Designing a minibinder against a GIY-YIG nuclease family protein

The target is a GIY-YIG nuclease family protein from Ramlibacter sp. WS9.

Target sequence: MASVTPYWLYLLECEGGVYYAGIALDVEQRFFQHVFGLGAKFTRSRPPLRVLAAREYLSKGDALRAELRLKALPRSSKLGFFEVEAKTRLA

Starting binder sequence: SEEERRRAIGERQARAIRLLLRTDELRTLSSKTLIYAMKIAEKVKPEFEESPEDMALYEAFSGRIEEILAARQ

Modelled complex:
């Protein structure tokens, strides 16, 4: 049935100004999982304080491929990755 | 040790909440998300109860969310 389920690629700002990238079905819910240490080892050590950017992809596979490209970029270029395409984040 | 691990968990949770309260980022989130955040907060509440300082942060966090939700009605 829903094998084509939209996934979001997202970028978090974490404690100390460092970035964390991931994918999720619901970015804001995933954000709070990270806030409370239920997300990833990195964010257990450095809690996030905000979602900087998010972008929807048609499938998990597309989001994963985009995540790989994003993670290969230097920190200074990561926000620009999202600016080339439509900005999406909750306000 | 387990005691050190438990203490580190509580300290980490307190840091996470303090960051959110300081930045006022809670105000930018949807009501659906704030309700979800309270659901998770209830599950991790015991991690704050070992310290009056940490419990005060927990109550400030939950109170701030309640304020925001009330203002949107």

All structures here are computed models, and the binding outcomes drawn from them are predictions, not measurements.

Trial 1. Q13A/L29F/Y36F is predicted to impair binding, so the starting design remains the current lead. The new ring at binder position 29 reaches target F31, but A13 cannot hydrogen-bond to the backbone of target F36 as glutamine does, and removing the tyrosine hydroxyl ends a bond to target Q33. Binder R12 and R15 also lose bonds to the target backbone. The contacts single out no one substitution as the cause.

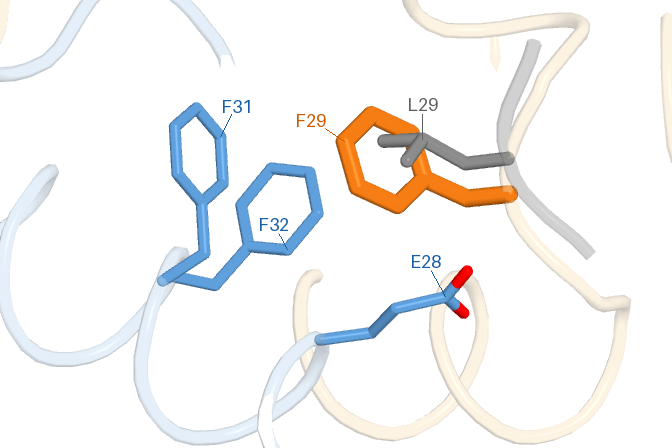
L29F is shown with the old side chain in gray, the new one in orange, and target E28, F31 and F32 in blue. Throughout, dashed lines are the polar contacts of just the one model drawn; only those that persist from model to model count as bonds in the text.

Trial 2. With L19F/L29F/Y36F/I40L, predicted binding is improved, and this design becomes the current lead. In the binder's first helix, position 19 leaves target E15 to lie against L49 and R50, whose hydrocarbon portions plausibly suit a ring. In the second helix, L40 keeps isoleucine's contacts with target F32, Q33 and F36. Since L29F/Y36F also appears in trial 1, the different outcome may reflect L19F, I40L or the retention of Q13.

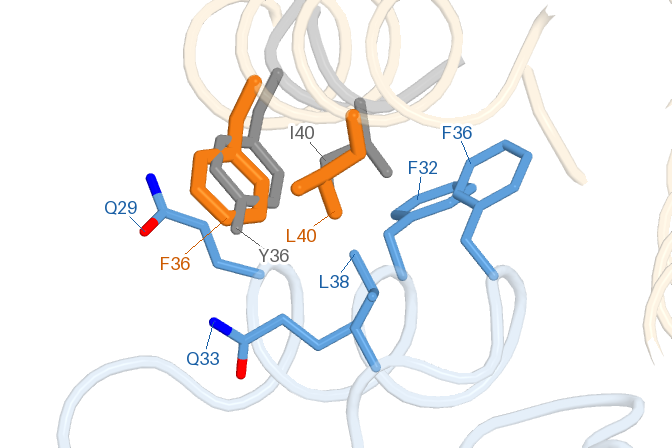
I40L and Y36F appear beside target Q29, F32, Q33, F36 and L38.

Trial 3. L26K/L40R/F61Q makes predicted binding much weaker. In the current lead, all three binder positions touch target F32, and L40 and F61 also meet target F36. The variant cannot be placed reliably, so its contacts are unknown, but charged and polar groups are probably poor partners for these aromatic rings.

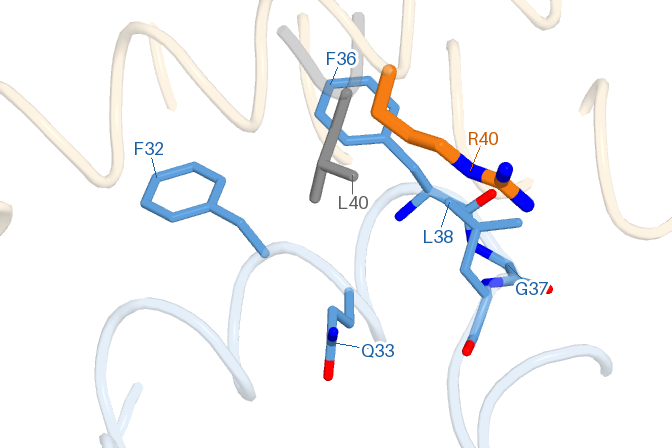
L40R is overlaid on the current lead's pose, near target F32, Q33, F36 and L38.

Trial 4. Computed binding goes down sharply with F29R/K32N/F36L. Binder loop position 29 trades contact with target F31 and F32 for a salt bridge to E28, while binder S30 and T33 lose hydrogen bonds to that same glutamate. Binder N32 gives up the salt bridge to target D26, and L36 no longer reaches target Q33. A new charge pair apparently cannot repay these losses.

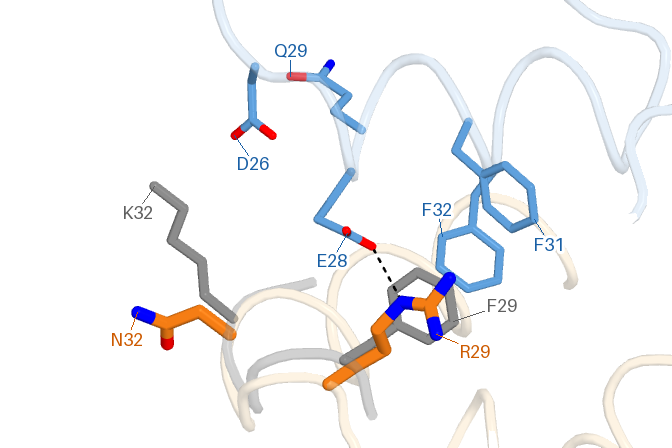
F29R and K32N are drawn with target D26, E28, Q29, F31 and F32.

Trial 5. R15Q/F19W/S30A/F36V is predicted to diminish binding greatly. Binder W19 still rests against target L49 and R50, but neutral Q15 loses the salt bridge to target E15. Binder A30 only grazes target E28, and the short V36 loses target Q33. These scattered losses seem a likelier explanation than the larger ring.

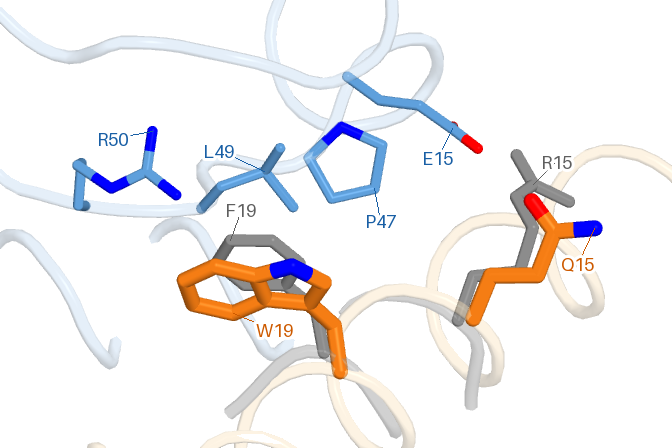
F19W and R15Q are shown with target E15, P47, L49 and R50.

Trial 6. Q13A/A16S/D54P is predicted to boost binding, and these substitutions join those of trial 2 in the current lead. Binder S16 hydrogen-bonds to the backbone of target P48 and touches V35, while A13 gives up its hydrogen bond but sits against target V35 and F36. Binder L20 and Y58 gain contact with target F32 and F36, respectively. Small side chains may let the first helix settle closely, although P54, which makes no lasting target contact from the third helix, could contribute indirectly.

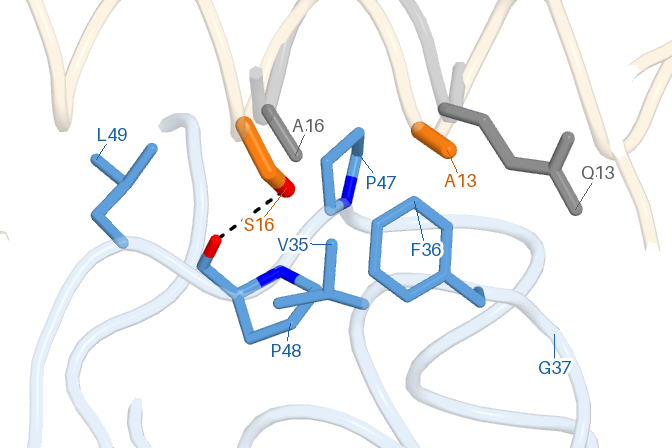
A16S and Q13A appear with target V35, F36, P47 and P48.

Trial 7. Predicted binding is greatly reduced by R15K/F29M/L40F. Binder K15 preserves the salt bridge to target E15, and F40 has the same neighbors as leucine. Binder M29, however, misses target F31, and nearby E25 and S30 lose their polar links to target R50 and E28. Losing the ring at 29 or adding bulk at 40 may displace the binder's loop.

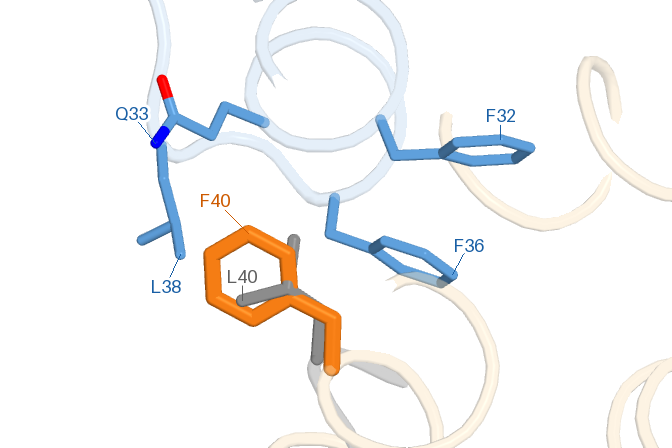
L40F is drawn among target F32, Q33, F36 and L38.

Trial 8. R12L/R15K/A37L is predicted to impair binding severely. Binder L12 finds contacts around target V35, F36 and G37 but forfeits arginine's hydrogen bond to the backbone of target R44. Binder K15 keeps its salt bridge while losing target P47, and L37 reaches target F36 as well as F32. Binder S16 and F19 part from target P48 and L49, suggesting that the added nonpolar contacts come with a shifted first helix.

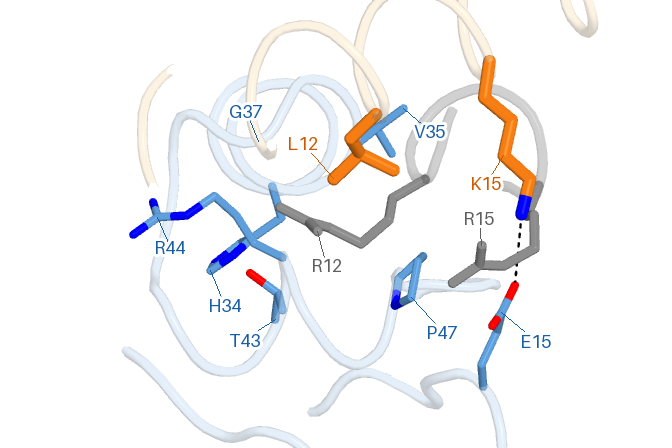
R12L and R15K are shown near target E15, V35, G37, R44 and P47.

Trial 9. With R15H/T33R/A37W, predicted binding is far weaker. No dependable arrangement of the complex emerges. In the current lead, binder T33 hydrogen-bonds to target E28, and both T33 and A37 lie against target F32, so much larger residues may not fit. Histidine, mostly uncharged at neutral pH, is also unlikely to preserve the salt bridge to target E15.

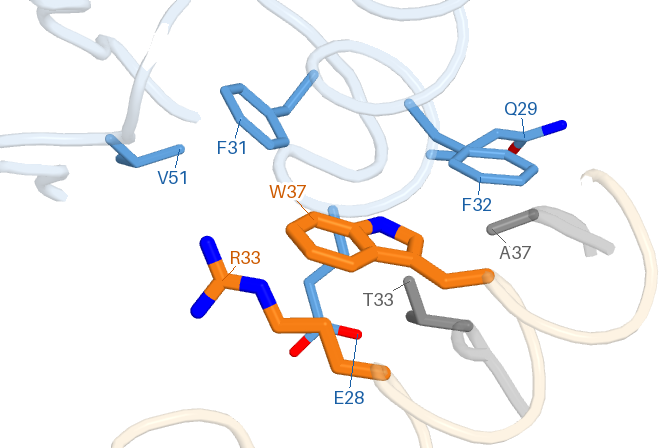
T33R and A37W appear with target E28, Q29, F31, F32 and V51.

Trial 10. I9Y/E25V/K32R/F61Y sends computed binding steeply down. Binder Y9 gains a hydrogen bond to the backbone of target F36, and R32 pairs with target D26. Against that, target R50 loses both its salt bridge to binder E25 and its contact with binder F19. Releasing R50 may be costly, as may bringing a hydroxyl on binder Y61 to the rings of target F32 and F36.

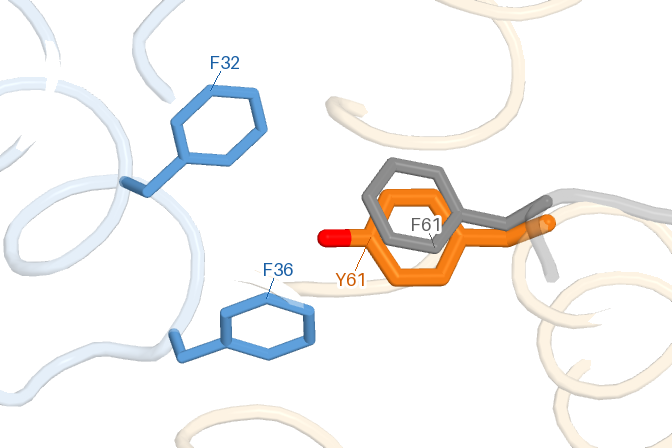
F61Y is drawn beside target F32 and F36.

Trial 11. L20R/F29Y/F36Q/F61K is predicted to diminish binding substantially. The modelled placement is too uncertain to supply new contacts. In the current lead, binder L20 and F29 cover target F31 and F32, while F61 meets target F32 and F36. Burying charges there is a plausible penalty, and the milder F29Y cannot be judged separately.

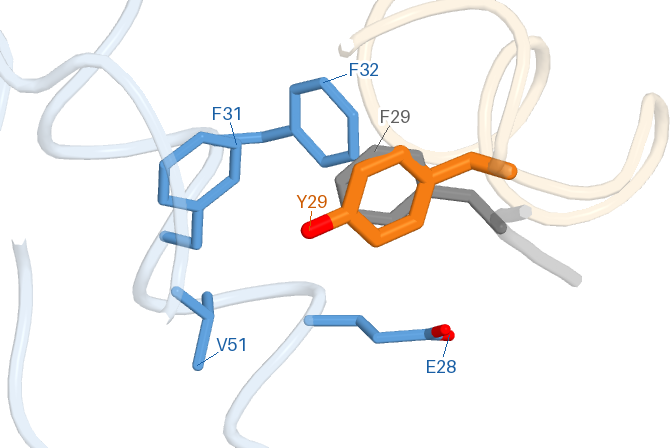
F29Y is shown with target E28, F31, F32 and V51.

Trial 12. Predicted binding is much reduced with L26Q/F36L/L40R/Y58V. Binder Q26 and V58 lose their hold on the target, and L36 only brushes target Q29. Binder R40 keeps target F36 but not F32, Q33 or L38. As in trial 3, stripping nonpolar cover from the target's aromatic rings is a likely cause.

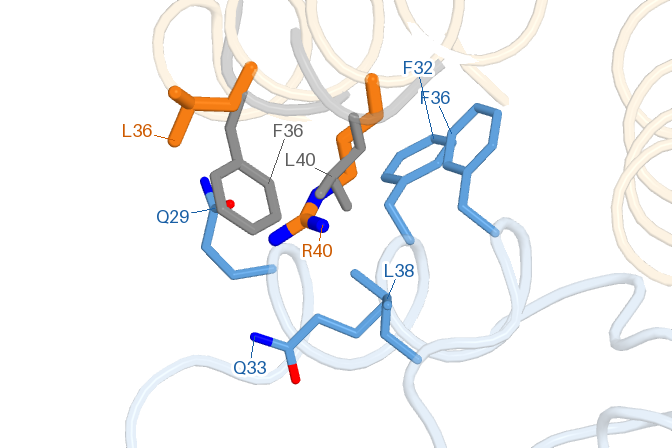
L40R and F36L appear near target Q29, F32, Q33, F36 and L38.

Trial 13. S16T/T33P/F36Y/F61R leaves predicted binding far weaker. Binder Y36 regains a hydrogen bond to target Q33, but T16 loses the one to the backbone of target P48, and P33 the one to target E28. Neither P33 nor R61 of the binder retains contact with target F32. Proline may also distort the second helix, compounding these losses.

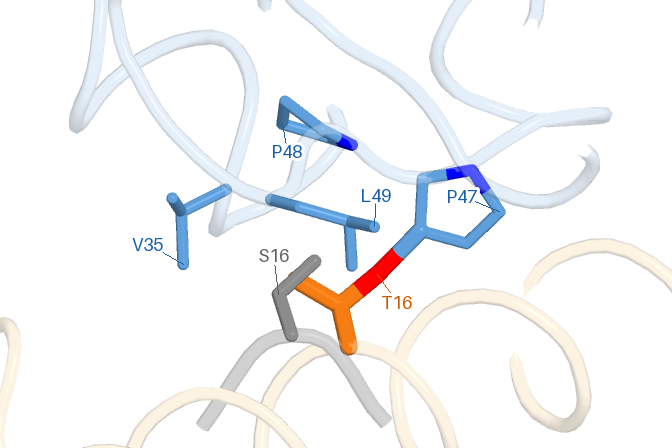
S16T is drawn with target V35, P47, P48 and L49.

Trial 14. Computed binding goes down markedly with L20V/L26N/F36N. The shorter binder V20 still touches target F31 but not F32, while N26 and N36 scarcely reach target F32 and Q29, respectively. The salt bridge from binder E25 to target R50 also disappears. Side chains here seem to need both length and nonpolar surface to cover the target helix.

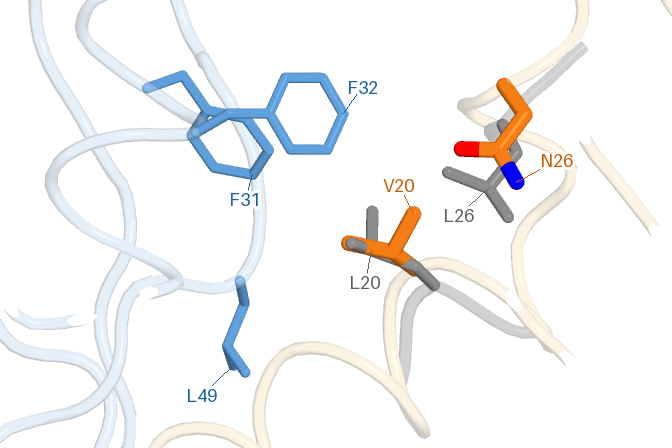
L20V and L26N are shown beside target F31, F32 and L49.

Trial 15. F19A/F29L/L40M/F61L is predicted to impair binding heavily. Binder M40 keeps leucine's contacts, but each ring that is removed takes contacts with it. Binder A19 loses target R50 and nearly loses L49, L29 misses target F31, and L61 merely skims target F36. All the replacements are nonpolar, which suggests that size and shape matter as well as hydrophobicity.

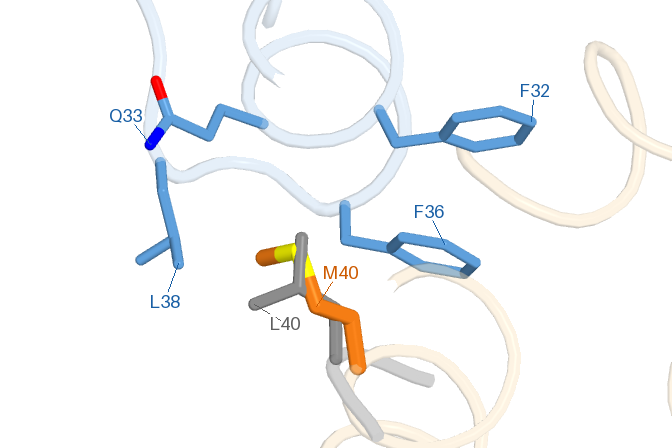
L40M appears among target F32, Q33, F36 and L38.

Trial 16. With S16F/V44I/Y58V, predicted binding is sharply reduced. Binder F16 reaches target F31 but loses the hydrogen bond to the P48 backbone, and binder F19 comes away from target L49 and R50. The bulky ring may wedge the first helix outward. Binder I44 still meets target F36, whereas V58 no longer does, which may add to the cost.

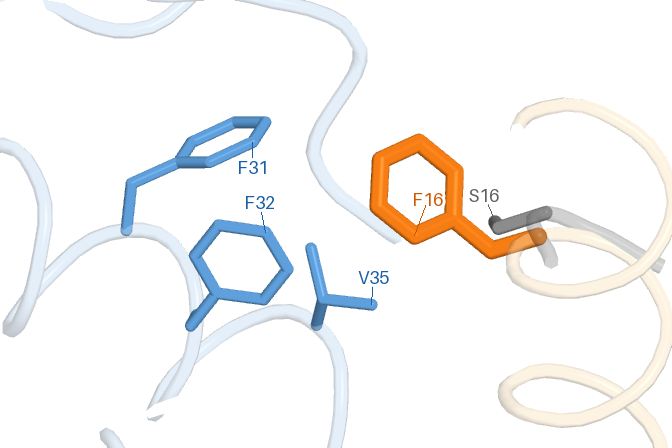
S16F is shown with target F31, F32 and V35, with the earlier binder superimposed on the new pose.

Trial 17. R12N/F36S/F61W gives weaker predicted binding, so the current lead stands. Binder N12 keeps the hydrogen bond to the backbone of target R44 but loses packing against R44 and S45. Binder S36 trades ring contacts for a hydrogen bond to target Q29. Binder W61 still spans target F32 and F36, yet L20 and Y58 lose touch with those rings, perhaps crowded by the larger side chain.

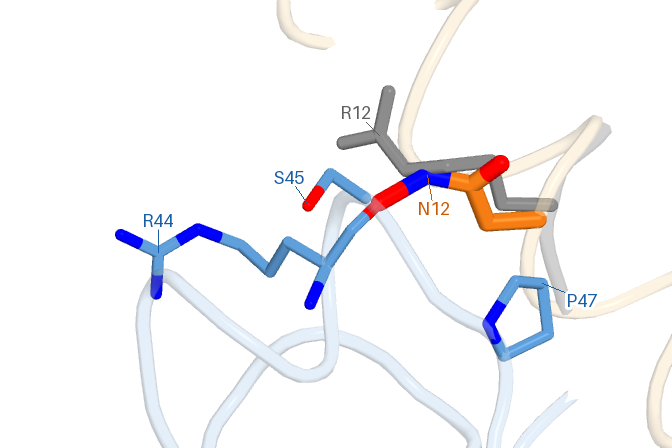
R12N is drawn next to target R44, S45 and P47.

The best design overall comes from trial 6 and carries Q13A/A16S/L19F/L29F/Y36F/I40L/D54P. Its predicted binding is stronger than that of the starting design, and its interface is modelled with confidence.

Final binder sequence: SEEERRRAIGERAARSIRFLLRTDELRTFSSKTLIFAMKLAEKVKPEFEESPEPMALYEAFSGRIEEILAARQ

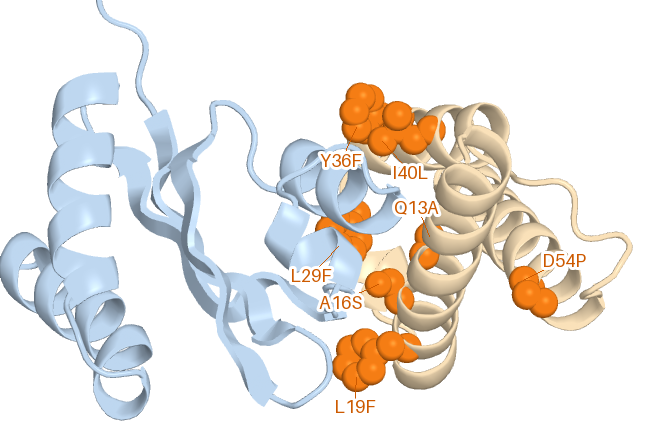
The final complex shows the target in pale blue and the binder in pale orange, with side chains that differ from the start as orange spheres.

The predictions favor a binder that covers target F31, F32 and F36 with well-fitted nonpolar side chains: leucine at binder positions 20, 26 and 40, phenylalanine at 29 and 61, and the ring of Y58. Binder F19 extends this cover to target L49 and R50, and binder F36 to target Q29 and Q33. Small residues are favored at binder positions 13, 16, 33 and 37, with S16 bonding to the target backbone.

Around this center, the favored design pairs binder R15 with target E15, binder E25 with target R50, binder S30 and T33 with target E28, and binder R12 with the backbone of target R44. The predictions disfavor charged or polar replacements over the aromatic patch, shrinking the residues that cover it, enlarging the small positions, and trading established contacts for new salt bridges. Because every trial combines substitutions, these preferences are inferred from patterns, and none is isolated to a single position.